Q: How can a nanobody grip a surface that mixes greasy side chains, exposed backbone and acidic groups? That is the problem at this site on a DUF488 domain-containing protein from Chloroflexales.

The target is: MAGERLPRGTTMIWTIYTIGYAGWASAALRDHVLALGAALVDVRIAPTSKSPQWRKEALAALMGAAYRHLPTLGNRNAFTGGPVALNDPERALPPIAALLECGPVVLLCGCADPQRCHRSVAAAFLAERLGAEVEHILAPERTNRPSEQLRLPGWE

The starting nanobody is: QVQLVESGGGLVQAGGSLRLSCAASGFTSSTHSIAWFRRAPGKEREFVAAIRGPGGPAFYTDSVKGRFTISRDHAKNTVSLQMNSLRPEDTAVYYCATYSKSSGRLYWGQGTRVTVSA

A: It needs both nonpolar contact and well-placed polar partners. At the start, binder S33 in CDR1 hydrogen-bonds to the backbone of target L36, at a helix end. In CDR3, Y99 and K101 reach target E135 and E133, while framework R45 pairs with target D31. Numbering runs sequentially along each chain. All structures and binding outcomes here are computed, reflecting how a model rates the interface, and none is measured.

Q: What do the binder mutations S33T, R105K and L106F do in the first round?

A: They leave it inferior to the start by the score. T33 keeps the bond to target L36, K105 has no stable partner, and F106 trades target D31 for A35 and L150. The binder shifts, and its Y99 loses target E135 and I137, which may explain the setback.

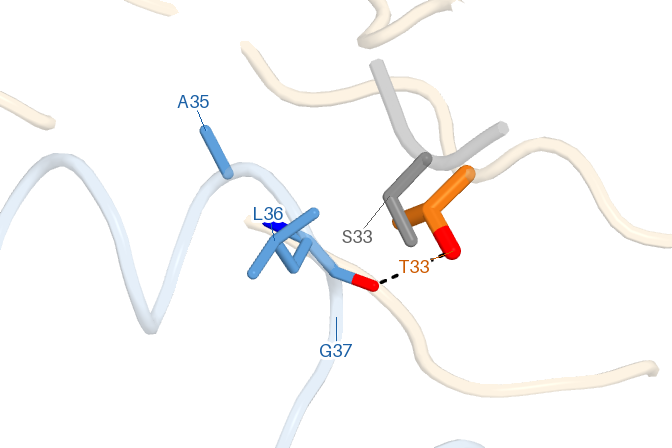
S33T beside target A35, L36 and G37, with the old side chain gray, the new one orange and the target blue. Each close-up shows one of several predicted models, with close polar atoms joined by dashes; some don't hold up in repeat predictions, and the text doesn't count them.

Q: What about S33I, G55Y and R105S?

A: That variant is far inferior by the score. The model cannot place it reliably, so its contacts offer no explanation. Of the replaced residues, only S33 has a firm hold on the target, making crowding by isoleucine one possibility.

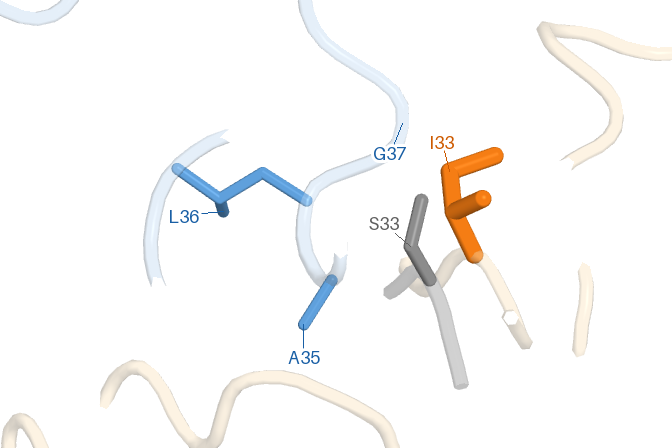
S33I near target A35, L36 and G37.

Q: And P54F, P57N and K101R?

A: By the score this is far superior, and all three carry forward. F54 lies against target T11 and M12, where proline has no lasting contact, while N57 only grazes target C102. R101 keeps lysine's salt bridge to target E133, adds one to E135 and touches Y17, plausibly because its broad guanidinium can span both acids. The pose also moves, and no single mutation can take the credit.

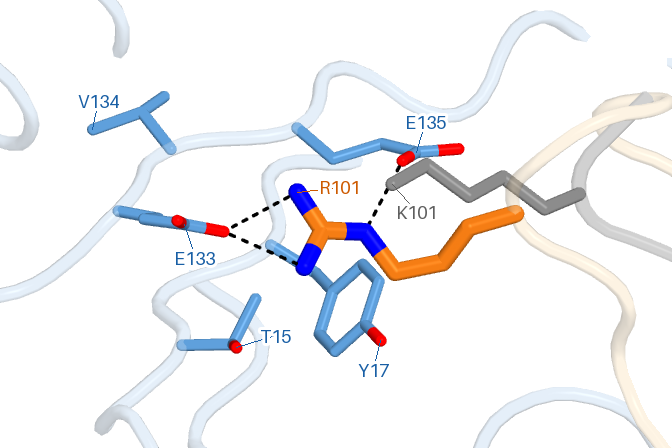
K101R with target Y17, E133 and E135.

Q: Building on that, how do R52L and L106R fare?

A: The pair is far inferior by the score, with no dependable pose. Leucine cannot reproduce R52's hydrogen bonds to the backbone of target G37 and C102, and arginine puts a long, charged chain where L106 rests on target D31 and H32. Either could be responsible.

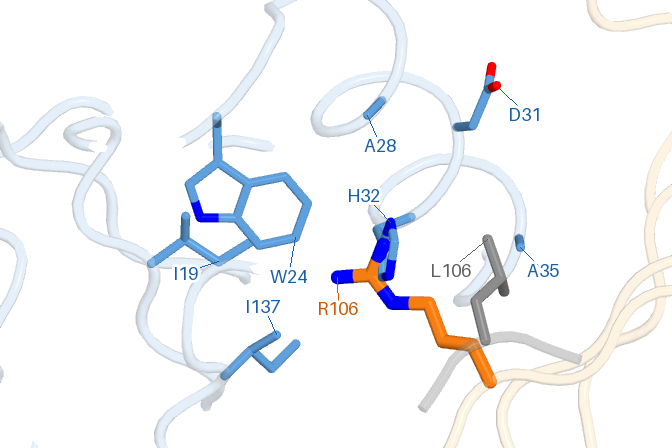
L106R laid onto the earlier pose, near target D31, H32 and A35.

Q: What happens with G56K and F59I?

A: The score rates them far inferior to the best design so far. Position 56 still has no steady partner, and I59 meets target G37 as phenylalanine does. The cost may be indirect: the binder shifts, its S33 loses a bond to target G37, and its F54 and R101 leave target M12 and Y17, respectively.

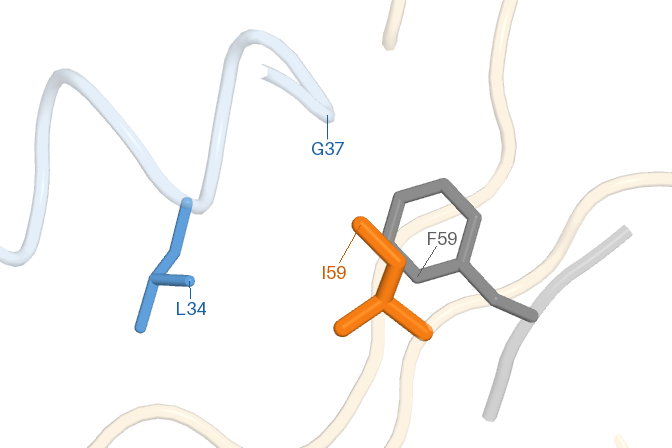
F59I beside target L34 and G37.

Q: How does a round with S33P, Y99F and G104R go?

A: It comes out far inferior by the score, and its placement is uncertain. Proline lacks the donors that let S33 bond to the backbone of target A35 and G37, and phenylalanine lacks Y99's hydroxyl for target E135. G104 only brushes that glutamate. The effects cannot be separated.

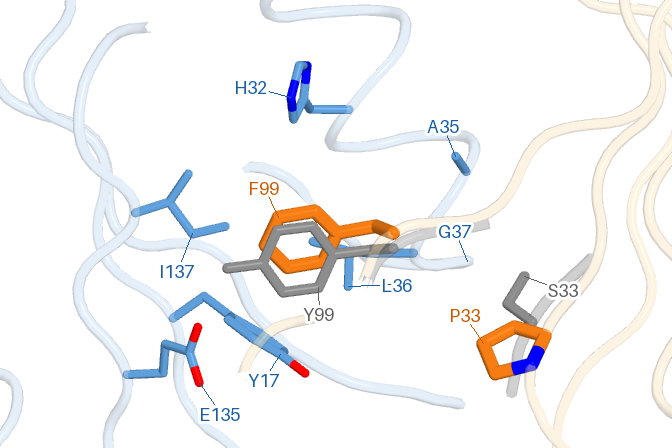
Y99F and S33P laid onto the earlier pose, with target Y17, L36, G37 and E135.

Q: What does A50V do alone?

A: Valine is superior by the score and is kept. Alanine hardly reaches target L34, whereas valine sits against target G37, probably filling a small gap. As the pose adjusts, binder F59 leaves that glycine, and binder S33 moves its hydrogen bonding from target A35 and G37 to L36.

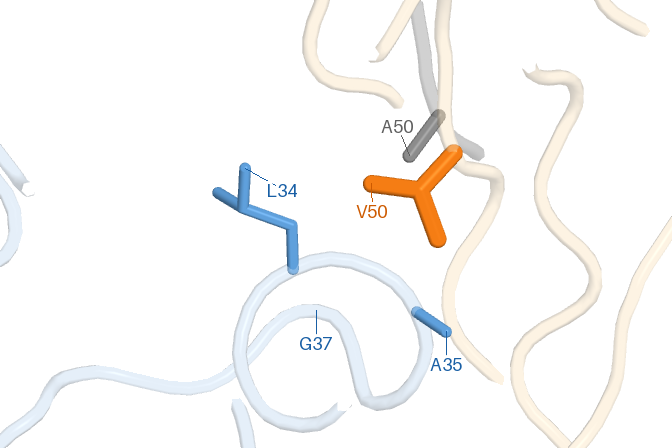
A50V with target L34, A35 and G37.

Q: What comes of V50Q, Y99F and R101V?

A: A far inferior design by the score, in a different pose. Q50 leaves target G37, F99 lands on target L6, and V101 lies by target L100 and E101. Removing the groups that engage target E133 and E135 may release the earlier orientation.

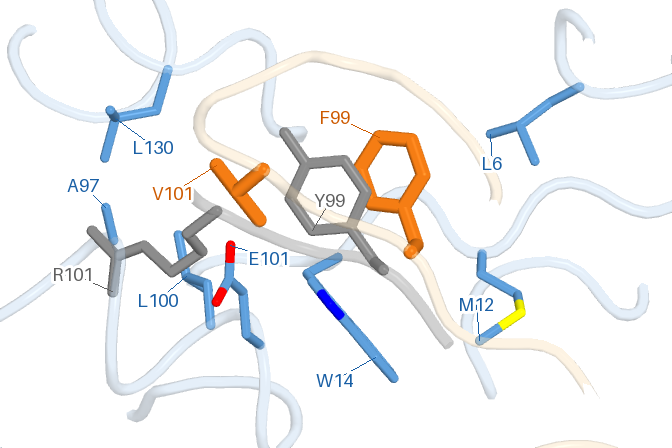
R101V and Y99F with the old binder laid onto the new pose, near target L6, L100 and E101.

Q: And V50I by itself?

A: Isoleucine is far inferior to valine by the score. It contacts target A35 instead of G37, the binder shifts, and its S33 stops resting against target L36. One extra carbon seems to be more than this space accommodates.

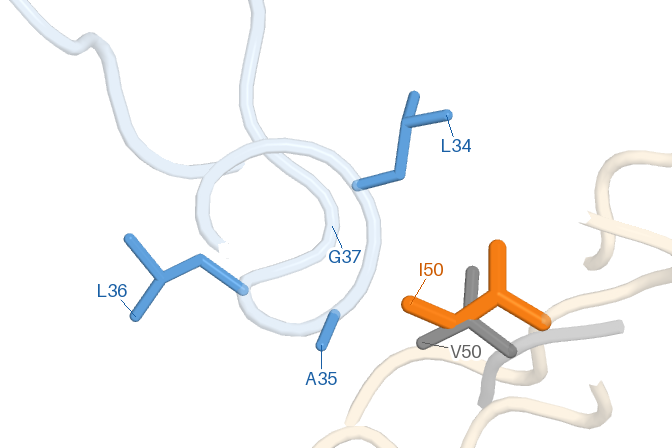
V50I among target L34, A35, L36 and G37.

Q: How about S33D, V50L and R52K?

A: These too are far inferior by the score, and no trustworthy complex emerges. Aspartate's side chain cannot donate a hydrogen bond to target L36, leucine may crowd target G37, and lysine has fewer donors than arginine for bridging target G37 and C102. Any of these could contribute.

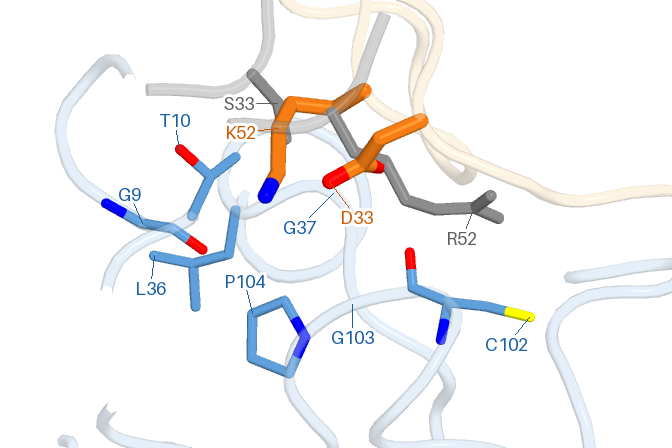
R52K and S33D near target L36, G37 and C102.

Q: What is the result for G55R and F59N?

A: Superior by the score, this becomes the best design so far. Where glycine has no steady contact, R55 lies along target M12, E101 and C102 and hydrogen-bonds to the backbone of L100 and E101. Position 59 has no lasting partner before or after. With the shift, binder N57 bonds to target C102's backbone and binder Y95 meets target L152. The contacts point toward R55, though this round does not isolate it.

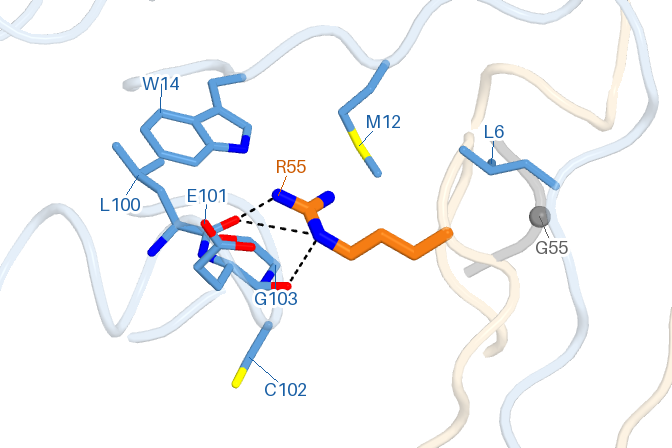
G55R with target M12, L100, E101 and C102.

Q: From there, what do R52A and G104A do?

A: They make it far inferior by the score. A52 only skims target C102, giving up arginine's bonds to that residue's backbone and to target G37, while A104 loses a faint touch on target E135. The missing bonds look the likelier cause, and a new contact from binder F54 to target L6 does not compensate.

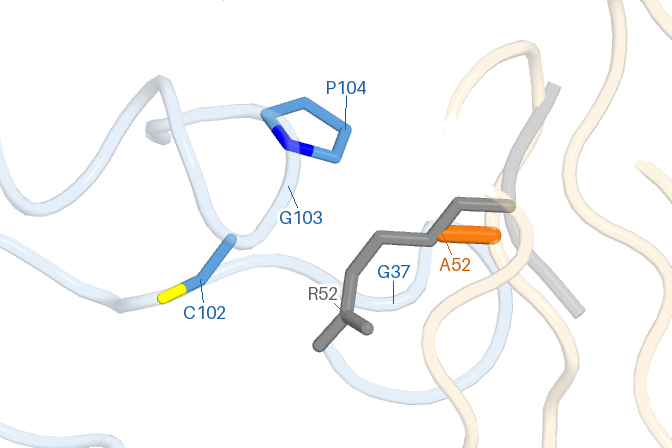
R52A beside target G37, C102, G103 and P104.

Q: And the binder mutations A35L and L106D?

A: By the score they are far inferior, with no convincing pose. Binder A35 sits against the target's own A35, so leucine may not fit. Aspartate replaces L106's nonpolar contact with target H32 and A35, and could be repelled by target D31.

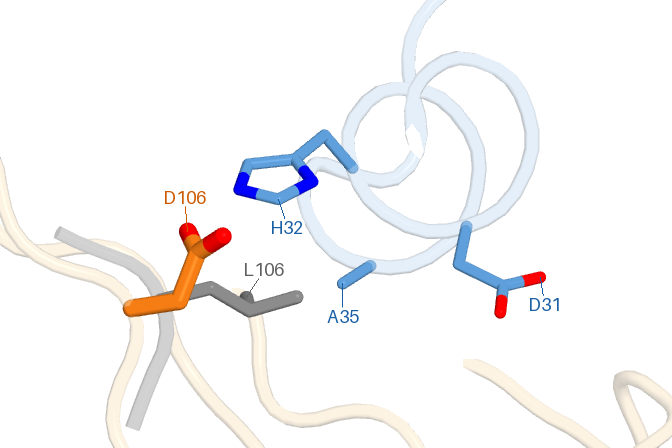
L106D laid onto the earlier pose, beside target D31, H32 and A35.

Q: Where do F54R, G56D and L106S lead?

A: To a variant that is far inferior by the score and cannot be positioned with confidence. It gives up the ring covering target T10 through I13 and the leucine on the target helix, and adds an acid near target E4. Lost hydrophobic contact is a reasonable guess.

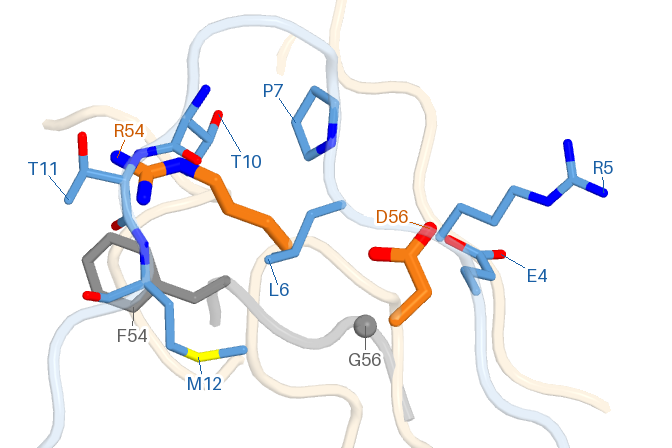
F54R and G56D laid onto the earlier pose, near target E4, T10, T11 and M12.

Q: What about S33G, A35V and N57S?

A: The score marks this round as far inferior, and the pose is unresolved. Each mutation alters an existing contact: S33 with target L36, binder A35 with target A35, and N57 with target C102. Which matters most is unclear.

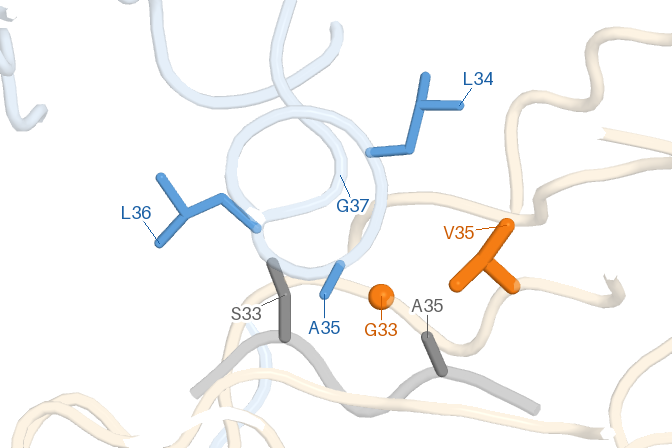
S33G and A35V with target L34, A35, L36 and G37.

Q: How does Y99F do on its own?

A: It is inferior by the score. The ring still lies on target Y17, L36 and I137, but its contact and hydrogen bond with target E135 disappear. Contacts of binder R55 and R101 also change a little. Since only the hydroxyl is removed, its bond probably adds to predicted binding.

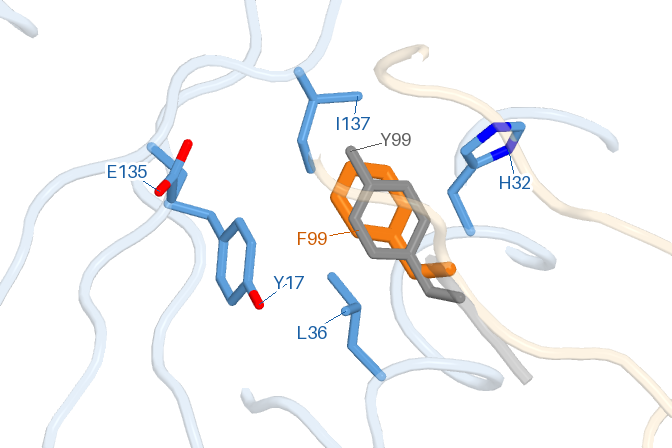
Y99F among target Y17, L36, E135 and I137.

Q: And S30M with S33Y?

A: Together they are far inferior by the score, leaving the binder without a credible placement. S30 scarcely reaches target T10, whereas S33 sits closely against target L36, so a clash from the large tyrosine is the more natural suspicion.

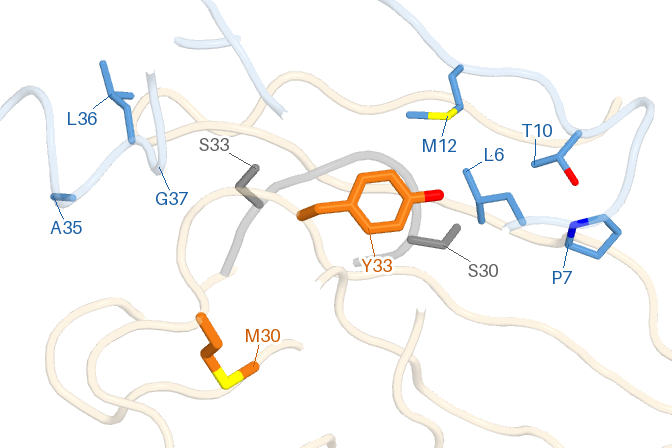
S33Y and S30M near target T10, M12, L36 and G37.

Q: Which design is best overall?

A: The one carrying A50V, P54F, G55R, P57N, F59N and K101R, which is far superior to the start by the score and has a confidently predicted interface.

Its sequence is: QVQLVESGGGLVQAGGSLRLSCAASGFTSSTHSIAWFRRAPGKEREFVAVIRGFRGNANYTDSVKGRFTISRDHAKNTVSLQMNSLRPEDTAVYYCATYSRSSGRLYWGQGTRVTVSA

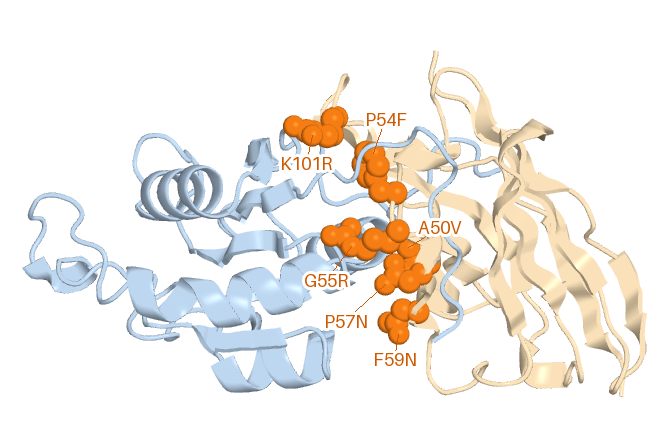
The whole final complex, with the target pale blue, the binder pale orange and side chains that differ from the start as orange spheres.

Q: What does this target want from a binder?

A: The predictions favor compact side chains around the target's helix end, L34 to G37: serine at binder position 33, alanine at 35 and valine at 50, with leucine at 106 against the same helix. In CDR2 they favor an aromatic F54 over target T10 to I13, and hydrogen-bonding R52, R55 and N57 facing the backbone of target G37 and L100 to C102. Target E133 and E135 suit R101's charge, and E135 also suits Y99's hydroxyl. The unchanged framework pairs with target D31 and covers target L152 and W155.

They disfavor extra bulk at binder positions 33, 35 and 50, charged or polar replacements at 54 and 106, and loss of the donors at 52, 99 and 101. Only the preferences at 50 and 99 rest on single mutations; the others are inferred from combined changes and modelled contacts.